A loop glutamine on the YcfA-like protein, the target here, touches both chains of the starting antibody Fv. Every structure and outcome below is a prediction, with no experimental measurement behind it.

Target: MTAQKIFRDLGWTKTNESQCSIIYEKGFRTISFLRNSNDLNIVDSSGHIDMECLKAILQQCKELGWIDN

Starting design: VH: QVQLVQSGAEVKKPGSSVKVSCKASGGYSRHPAYHWVRQAPGQGLEWMGEILQKFGATDYNQRFKGRVTITADESTSTAYMELSSLRSEDTAVYYCARIEALGEAVVITIWGQGTLVTVSS VL: DIVMTQTPLSLSVTPGQPASISCRSSQSLVDRDGDERLHWYLQKPGQSPQLLIYEASNRFSGVPDRFSGSGSGTDFTLKISRVEAEDVGVYYCMQTSESPNTFGQGTKLEIK

Predicted complex (target, then binder):
């Protein structure tokens, strides 16, 4: 199951995708995968990442080659 | 509704540089990304590069070999494209463009009016 | 770089008749989710390009339903069911599957 499908099933919308970045948004929350620096930025007022969201993040990192399968 | 307004036409000498501005007005975007595309007279469209404003992340067409620099200023909602070491074949209309999310797709939808840059020998 | 090849490069159509423009890519444009990273733009005389079709077959908001897109993989088609005078201009396909983004050469549509 692709990262995009997992994020979509959790109610996130992909708002940017290019060789620079992939960005998902849900309400005011943002998860940005920064391809130039191989890291990510998370904006979330609650300070919590639930396990389903973490699985989506992990899958995206695998697709980007940042993490081994 | 977002509008992109570009700086005016320029006439440049070979070997010089040009910097074209692209100001966004109207509409809100949390993470705007800008593209630059040029069109030589009577010719097709050529993609030059892109920038993600918030993080300053760029991707360039290697065809320009480091002659193009794209920047953005969040405080003024303005993107810039600078092309150095100008030659006569750089004479073109330079367009800025911006993406939008359309459902699950992210696509260039908004274009500036274009800026004619003429490089005269 | 992905090479995008459009045919024909020029098209002259009697008003009310259909038109068909082909775009072929040098490699598949399908992404991991099965979406085609191929878009169609129209540049009317003296104007900036405008989006017509995104991801091969989706009409952009405000585009008349006489425009349709189809195709997958490496072969894509833009069709106009009945050409009108305001449809004149140059049509471009563009791929966003890999950097650099590339356009076809353009197809100039004229009225007979």
């Amino acid at each position: 199951m692709t990262a995009q499908k997992i994020f979509r099933d959790l109610g996130w919308t992909k708002t940017n995708e290019s060789q620079c970045s992939i960005i998902y948004e849900k309400g005011f929350r943002t998860i940005s995968f920064l391809r130039n620096s191989n890291d990510l930025n998370i904006v979330d007022s609650s300070g919590h990442i639930d396990m389903e969201c973490l699985k989506a993040i992990l899958q995206q990192c695998k697709e980007l080659g940042w993490i081994d399968n | 509704q977002v509008q992109l307004v570009q700086s005016g036409a320029e006439v440049k000498k070979p070997g010089s540089s040009v910097k074209v501005s692209c100001k966004a007005s109207g509409g809100y975007s949390r993470h705007p990304a800008y593209h630059w595309v040029r069109q030589a007279p009577g010719q097709g469209l050529e993609w030059m590069g892109e920038i993600l404003q918030k993080f300053g992340a760029t991707d360039y067409n290697q065809r320009f070999k480091g002659r193009v620099t794209i920047t953005a200023d969040e405080s003024t909602s303005t993107a810039y494209m600078e092309l150095s070491s100008l030659r006569s074949e750089d004479t073109a209309v330079y367009y800025c463009a911006r993406i939008e999310a359309l459902g699950e797709a992210v696509v260039i939808t908004i274009w500036g009016q274009g800026t004619l840059v003429t490089v005269s020998s | 770089d992905i090479v995008m090849t459009q045919t024909p490069l020029s098209l002259s159509v009697t008003p009310g008749q259909p038109a068909s423009i082909s775009c072929r890519s040098s490699q598949s444009l399908v992404d991991r989710d099965g979406d085609e990273r191929l878009h169609w733009y129209l540049q009317k005389p003296g104007q900036s390009p405008q989006l017509l079709i995104y991801e091969a077959s989706n009409r952009f908001s405000g585009v008349p339903d006489r425009f349709s897109g189809s195709g997958s993989g490496t072969d894509f088609t833009l069709k106009i069911s009945r050409v009108e005078a305001e449809d004149v201009g140059v049509y471009y396909c563009m791929q966003t599957s890999e950097s650099p983004n590339t356009f076809g050469q353009g197809t100039k549509l004229e009225i007979k």

Binder residues carry H: for the heavy chain or L: for the light chain, and target residues have no prefix. Numbering is sequential along each chain.

Design 1 makes L:R32I and L:D33N in CDR-L1. The arginine rests against E63, while the aspartate hydrogen-bonds to T2 and touches Q4. The predicted interaction with the target benefits. L:I32 keeps the E63 contact, and L:N33 bonds to both T2 and Q4. The added bond may explain the gain, though neither edit is tested alone. Both carry forward.

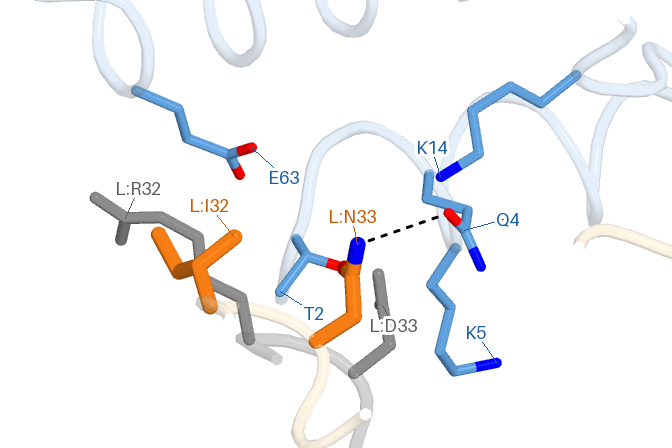
L:R32I and L:D33N near T2, Q4 and E63, with old side chains gray, new ones orange and target residues blue. The close-ups each come from a single predicted structure, whose polar contacts are dashed; the discussion ignores those that don't recur across predictions.

Design 2 pairs L:R37Y in CDR-L1 with L:N101L in CDR-L3. L:R37 forms a salt bridge with E17, and L:N101 has no lasting contact at this stage. Note on this pair: it weakens predicted affinity. The tyrosine still hydrogen-bonds to E17, and the leucine finds no partner. Losing the charge pairing is a plausible cost.

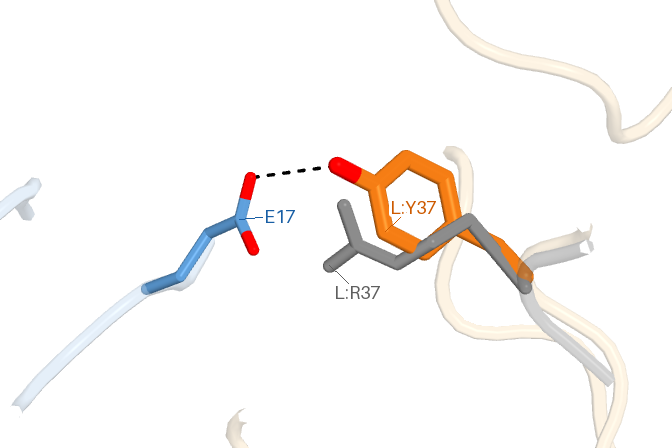
L:R37Y beside E17.

Design 3 combines H:L52G in CDR-H2 with H:E104Y in CDR-H3. The leucine lies against I23, while the glutamate pairs with R8 and bonds to Q4. The binder's modelled grip is loosened. H:G52 only grazes N16. H:Y104 spreads over Q4, R8, T13 and K14 and bonds to the W12 backbone, which apparently cannot repay the lost salt bridge and hydrophobic contact.

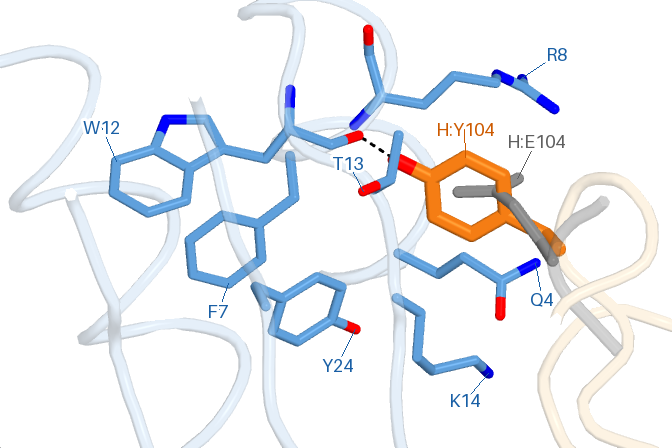
H:E104Y among Q4, R8, W12, T13 and K14.

Design 4 makes H:E50I and H:L52Y in CDR-H2. H:E50 hydrogen-bonds to S18 and touches C20, and H:L52 meets I23. Should these edits be adopted, the target is expected to be held far more weakly. No reliable bound arrangement emerges, so new contacts cannot be read. Removing a polar partner while adding bulk nearby may spoil the fit.

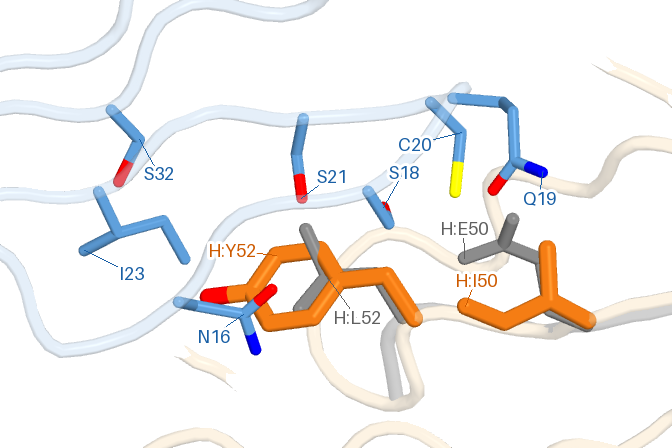
H:E50I and H:L52Y with S18, C20 and I23.

Design 5 tries L:S97R in CDR-L3, where the serine only brushes Q19. This binder is predicted to engage the target about as tightly as the running best does. The arginine also just brushes Q19, suggesting a peripheral position. The edit is not kept.

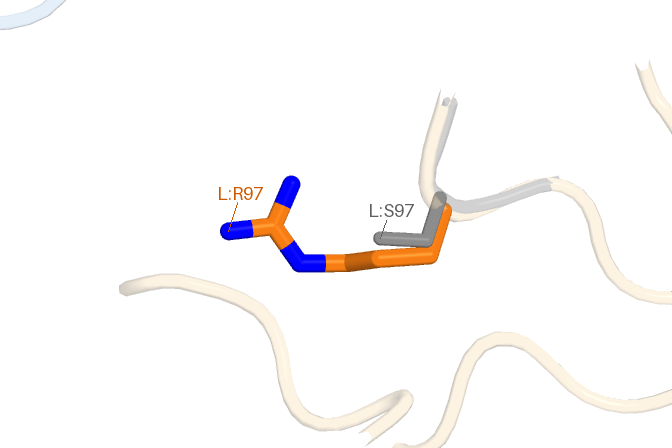
L:S97R, with no target residue near enough to draw.

Design 6 joins H:I99L in CDR-H3 to L:E98Q in CDR-L3. The isoleucine lightly touches T15 and N16, and the glutamate grazes Q19. The computed interaction benefits. Both new side chains remain marginal contacts, but Q19 gains hydrogen bonds from the backbones of L:T96 and L:S99, plus packing from H:E50. The effect is probably indirect, with the loops settling around Q19. Both edits carry forward.

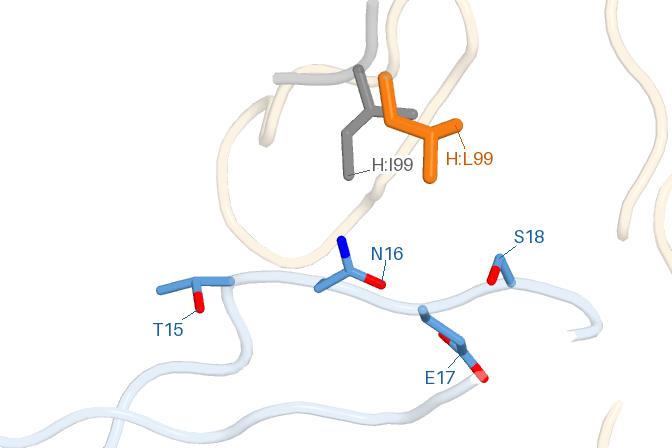
H:I99L near T15, N16, E17 and S18.

Design 7 makes H:V106Q in CDR-H3 and L:N33Q. The valine sits against N16 and E17, and the asparagine bonds to T2 and Q4. Note on these edits: they lower predicted affinity. H:Q106 keeps the valine's contacts, but L:Q33 loses both hydrogen bonds, perhaps because its extra methylene misplaces the amide. H:R30 also lets go of G27 and F28, so the cost may be shared.

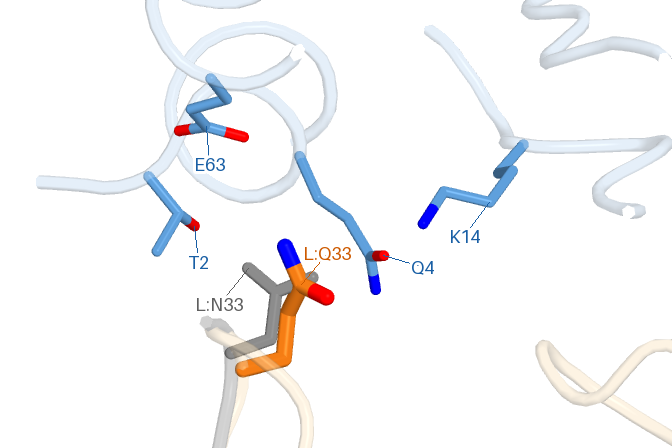
L:N33Q beside T2 and Q4.

Design 8 combines H:E50Y with L:R37K. H:E50 bonds to S18 and the Q19 backbone, while L:R37 pairs with E17 close to the like-charged K14. The modelled grip is greatly loosened. The lysine keeps the arginine's contacts. The tyrosine bonds to N16 and S18 but leaves Q19, which also loses H:D59 and the backbone bonds from L:T96 and L:S99. The bulky ring likely disrupts that cluster.

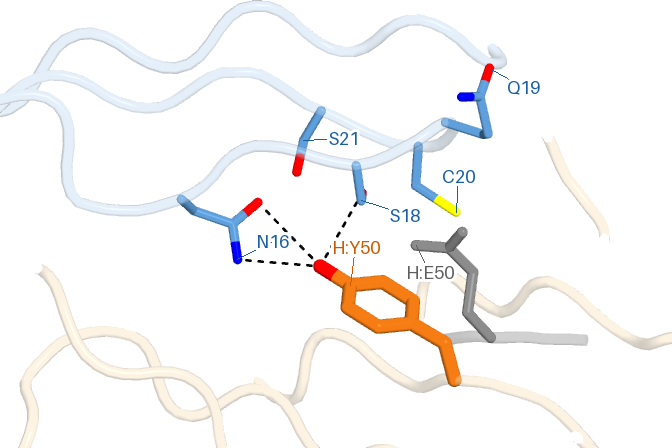
H:E50Y with N16, S18, Q19 and C20.

Design 9 makes L:N101T alone, replacing an asparagine that now hydrogen-bonds to Q19. Should it be adopted, the target is predicted to be held more weakly. Threonine makes no stable contact, and the L:T96 bond to Q19 goes too. The shorter, branched side chain probably cannot reach as the amide does.

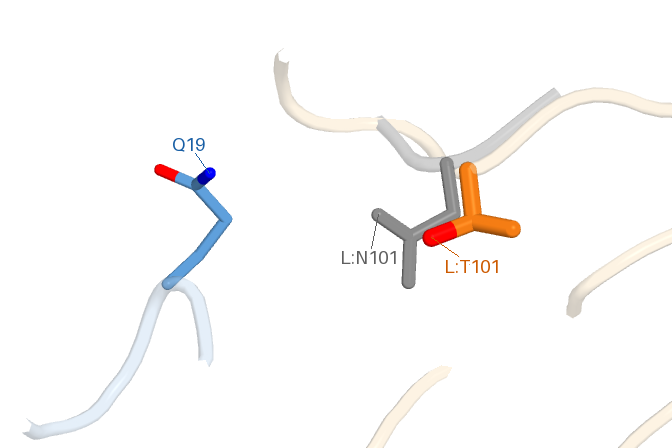
L:N101T beside Q19.

Design 10 takes L:R37K by itself, at the arginine that pairs with E17 near K14. This binder is computed to engage the target more tightly than the running best does. Lysine keeps both the salt bridge and the nearby like charge, and H:R30 gains packing against E25. The local contacts do not explain the gain, but the result points to H:E50Y as the liability in design 8. L:R37K carries forward.

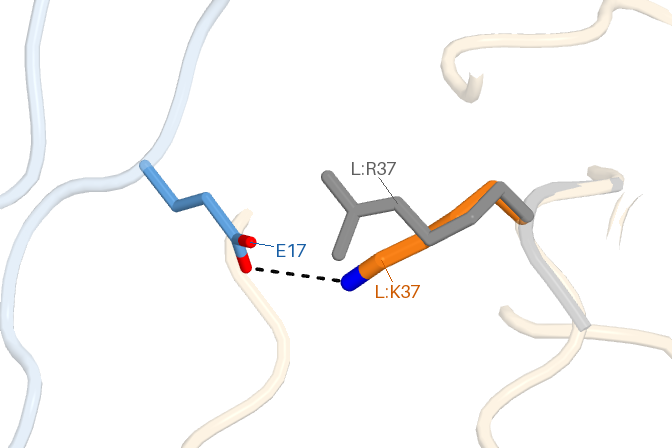
L:R37K beside E17.

Design 11 makes H:L99T and H:G103A in CDR-H3. The leucine skims N16, E17 and S18, and the glycine skims K14. The predicted interaction suffers. Threonine retains only a faint touch on N16, and alanine one on K14. Such small contact changes explain little, though altered loop packing or shape could be responsible.

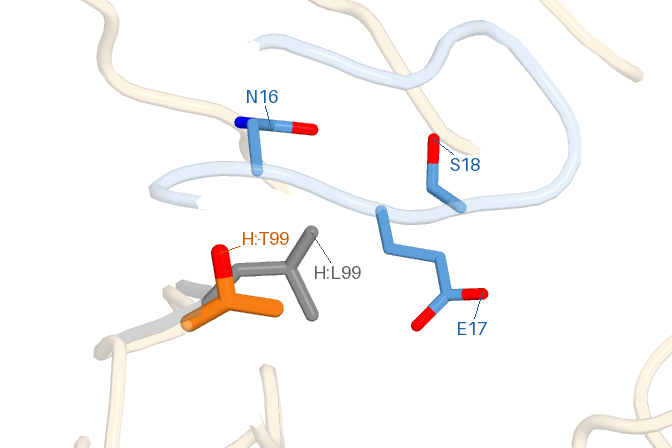
H:L99T near N16, E17 and S18.

Design 12 tries L:N101S, again replacing the amide that bonds to Q19. Note on this edit: it weakens expected affinity. Serine makes no lasting contact, and H:E50 also loses its hold on Q19. As with threonine, a short hydroxyl side chain seems unable to support this network.

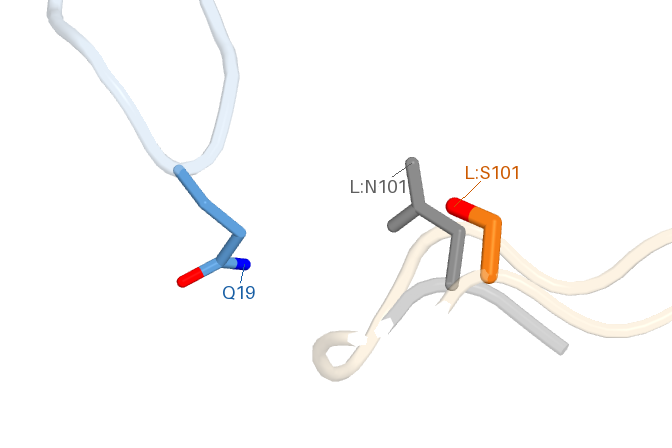
L:N101S beside Q19.

Design 13 pairs H:R30Q in CDR-H1 with H:T58R in CDR-H2. H:R30 forms a salt bridge with E25 and bonds to the G27 and F28 backbones, while H:T58 binds N36 through its own backbone. The modelled grip is loosened. H:Q30 trades the arginine's contacts for a bond to T30, whereas H:R58 keeps the N36 bond. Losing the arginine's charge and reach at H:30 is the likelier cause.

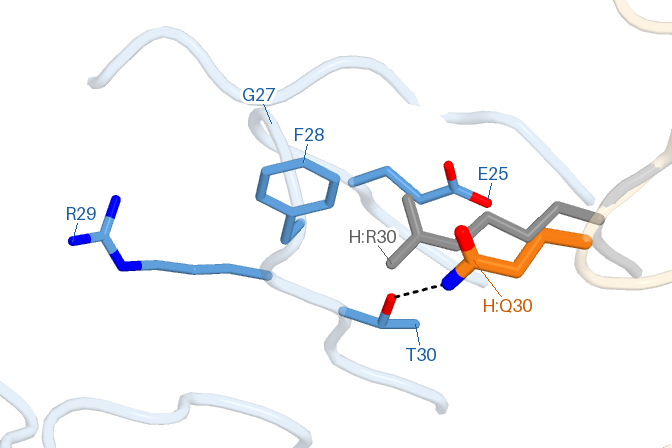
H:R30Q with E25, G27, F28 and T30.

Design 14 makes H:E104M and, in CDR-L3, L:S99N. The glutamate pairs with R8 and bonds to the K14 backbone. The serine lies against Q19 and bonds to it through the main chain. Should both be adopted, the target is expected to be held far more weakly. Methionine touches Q4, R8, T13, K14 and Y24 but offers no charge, and Q19 loses its bonds with L:99 and H:E50. Either set of polar losses could drive the drop.

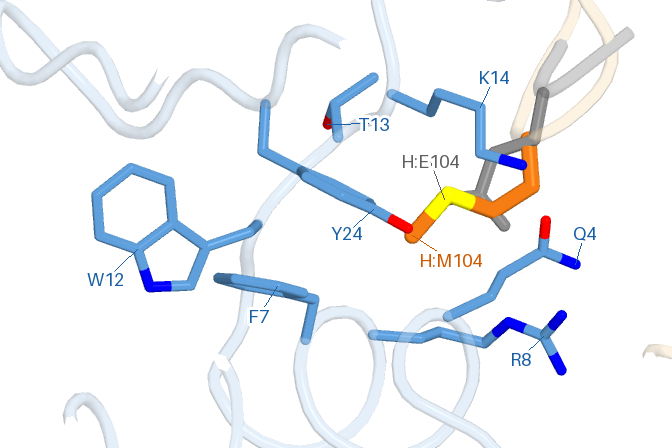
H:E104M among Q4, R8, T13, K14 and Y24.

Design 15 combines H:T58V with H:V106Y. The threonine's backbone bonds to N36, and the valine rests on N16 and E17. This binder is predicted to engage the target less tightly than the running best does. The N36 bond survives, and H:Y106 adds bonds to the K14 and T15 backbones. However, H:R30 loses its bonds to G27 and F28, so the larger ring may shift the binder away from established contacts.

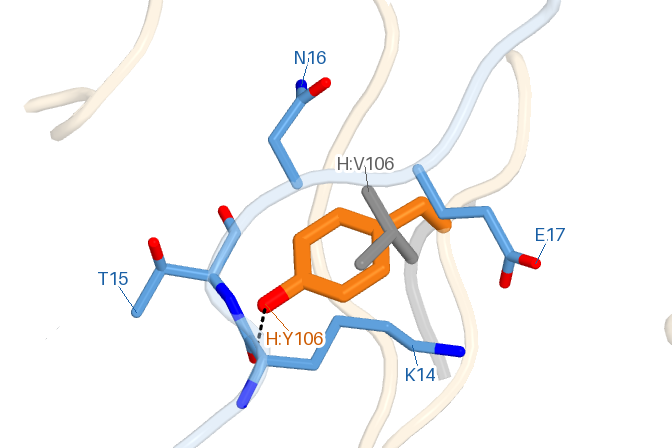
H:V106Y along K14, T15, N16 and E17.

The overall best is design 10, which carries L:R32I, L:D33N, L:R37K, L:E98Q and H:I99L. It is predicted to bind far better than the starting design, and its interface is modelled with confidence.

Final design: VH: QVQLVQSGAEVKKPGSSVKVSCKASGGYSRHPAYHWVRQAPGQGLEWMGEILQKFGATDYNQRFKGRVTITADESTSTAYMELSSLRSEDTAVYYCARLEALGEAVVITIWGQGTLVTVSS VL: DIVMTQTPLSLSVTPGQPASISCRSSQSLVDINGDEKLHWYLQKPGQSPQLLIYEASNRFSGVPDRFSGSGSGTDFTLKISRVEAEDVGVYYCMQTSQSPNTFGQGTKLEIK

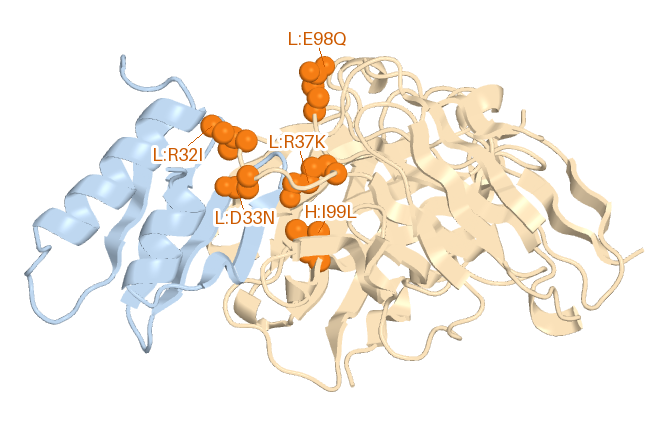
The whole final complex, with the target pale blue, the binder pale orange and side chains that differ from the start as orange spheres.

The predictions favor a binder that surrounds Q19 with well-placed polar groups: glutamate at H:50, asparagine at L:101, and the backbones of L:T96 and L:S99. They also favor matched charges across the site, with arginine at H:30 for E25 and the adjoining loop, glutamate at H:104 for R8, and lysine over arginine at L:37 for E17. Single edits support the choices at L:37 and L:101, while the others are inferred from paired edits.

On that same paired evidence, the models prefer asparagine at L:33 for T2 and Q4, and moderate aliphatic side chains at H:52, H:99 and H:106, facing I23 and the strand around N16. H:F55 covers S32, L34 and N41, but is never varied.

The predictions argue against shortening L:N101, giving up salt bridges for broader packing, and putting large rings at H:50 or H:106. On this target, a side chain that touches more surface seems to be a poor trade when the existing polar contacts are lost.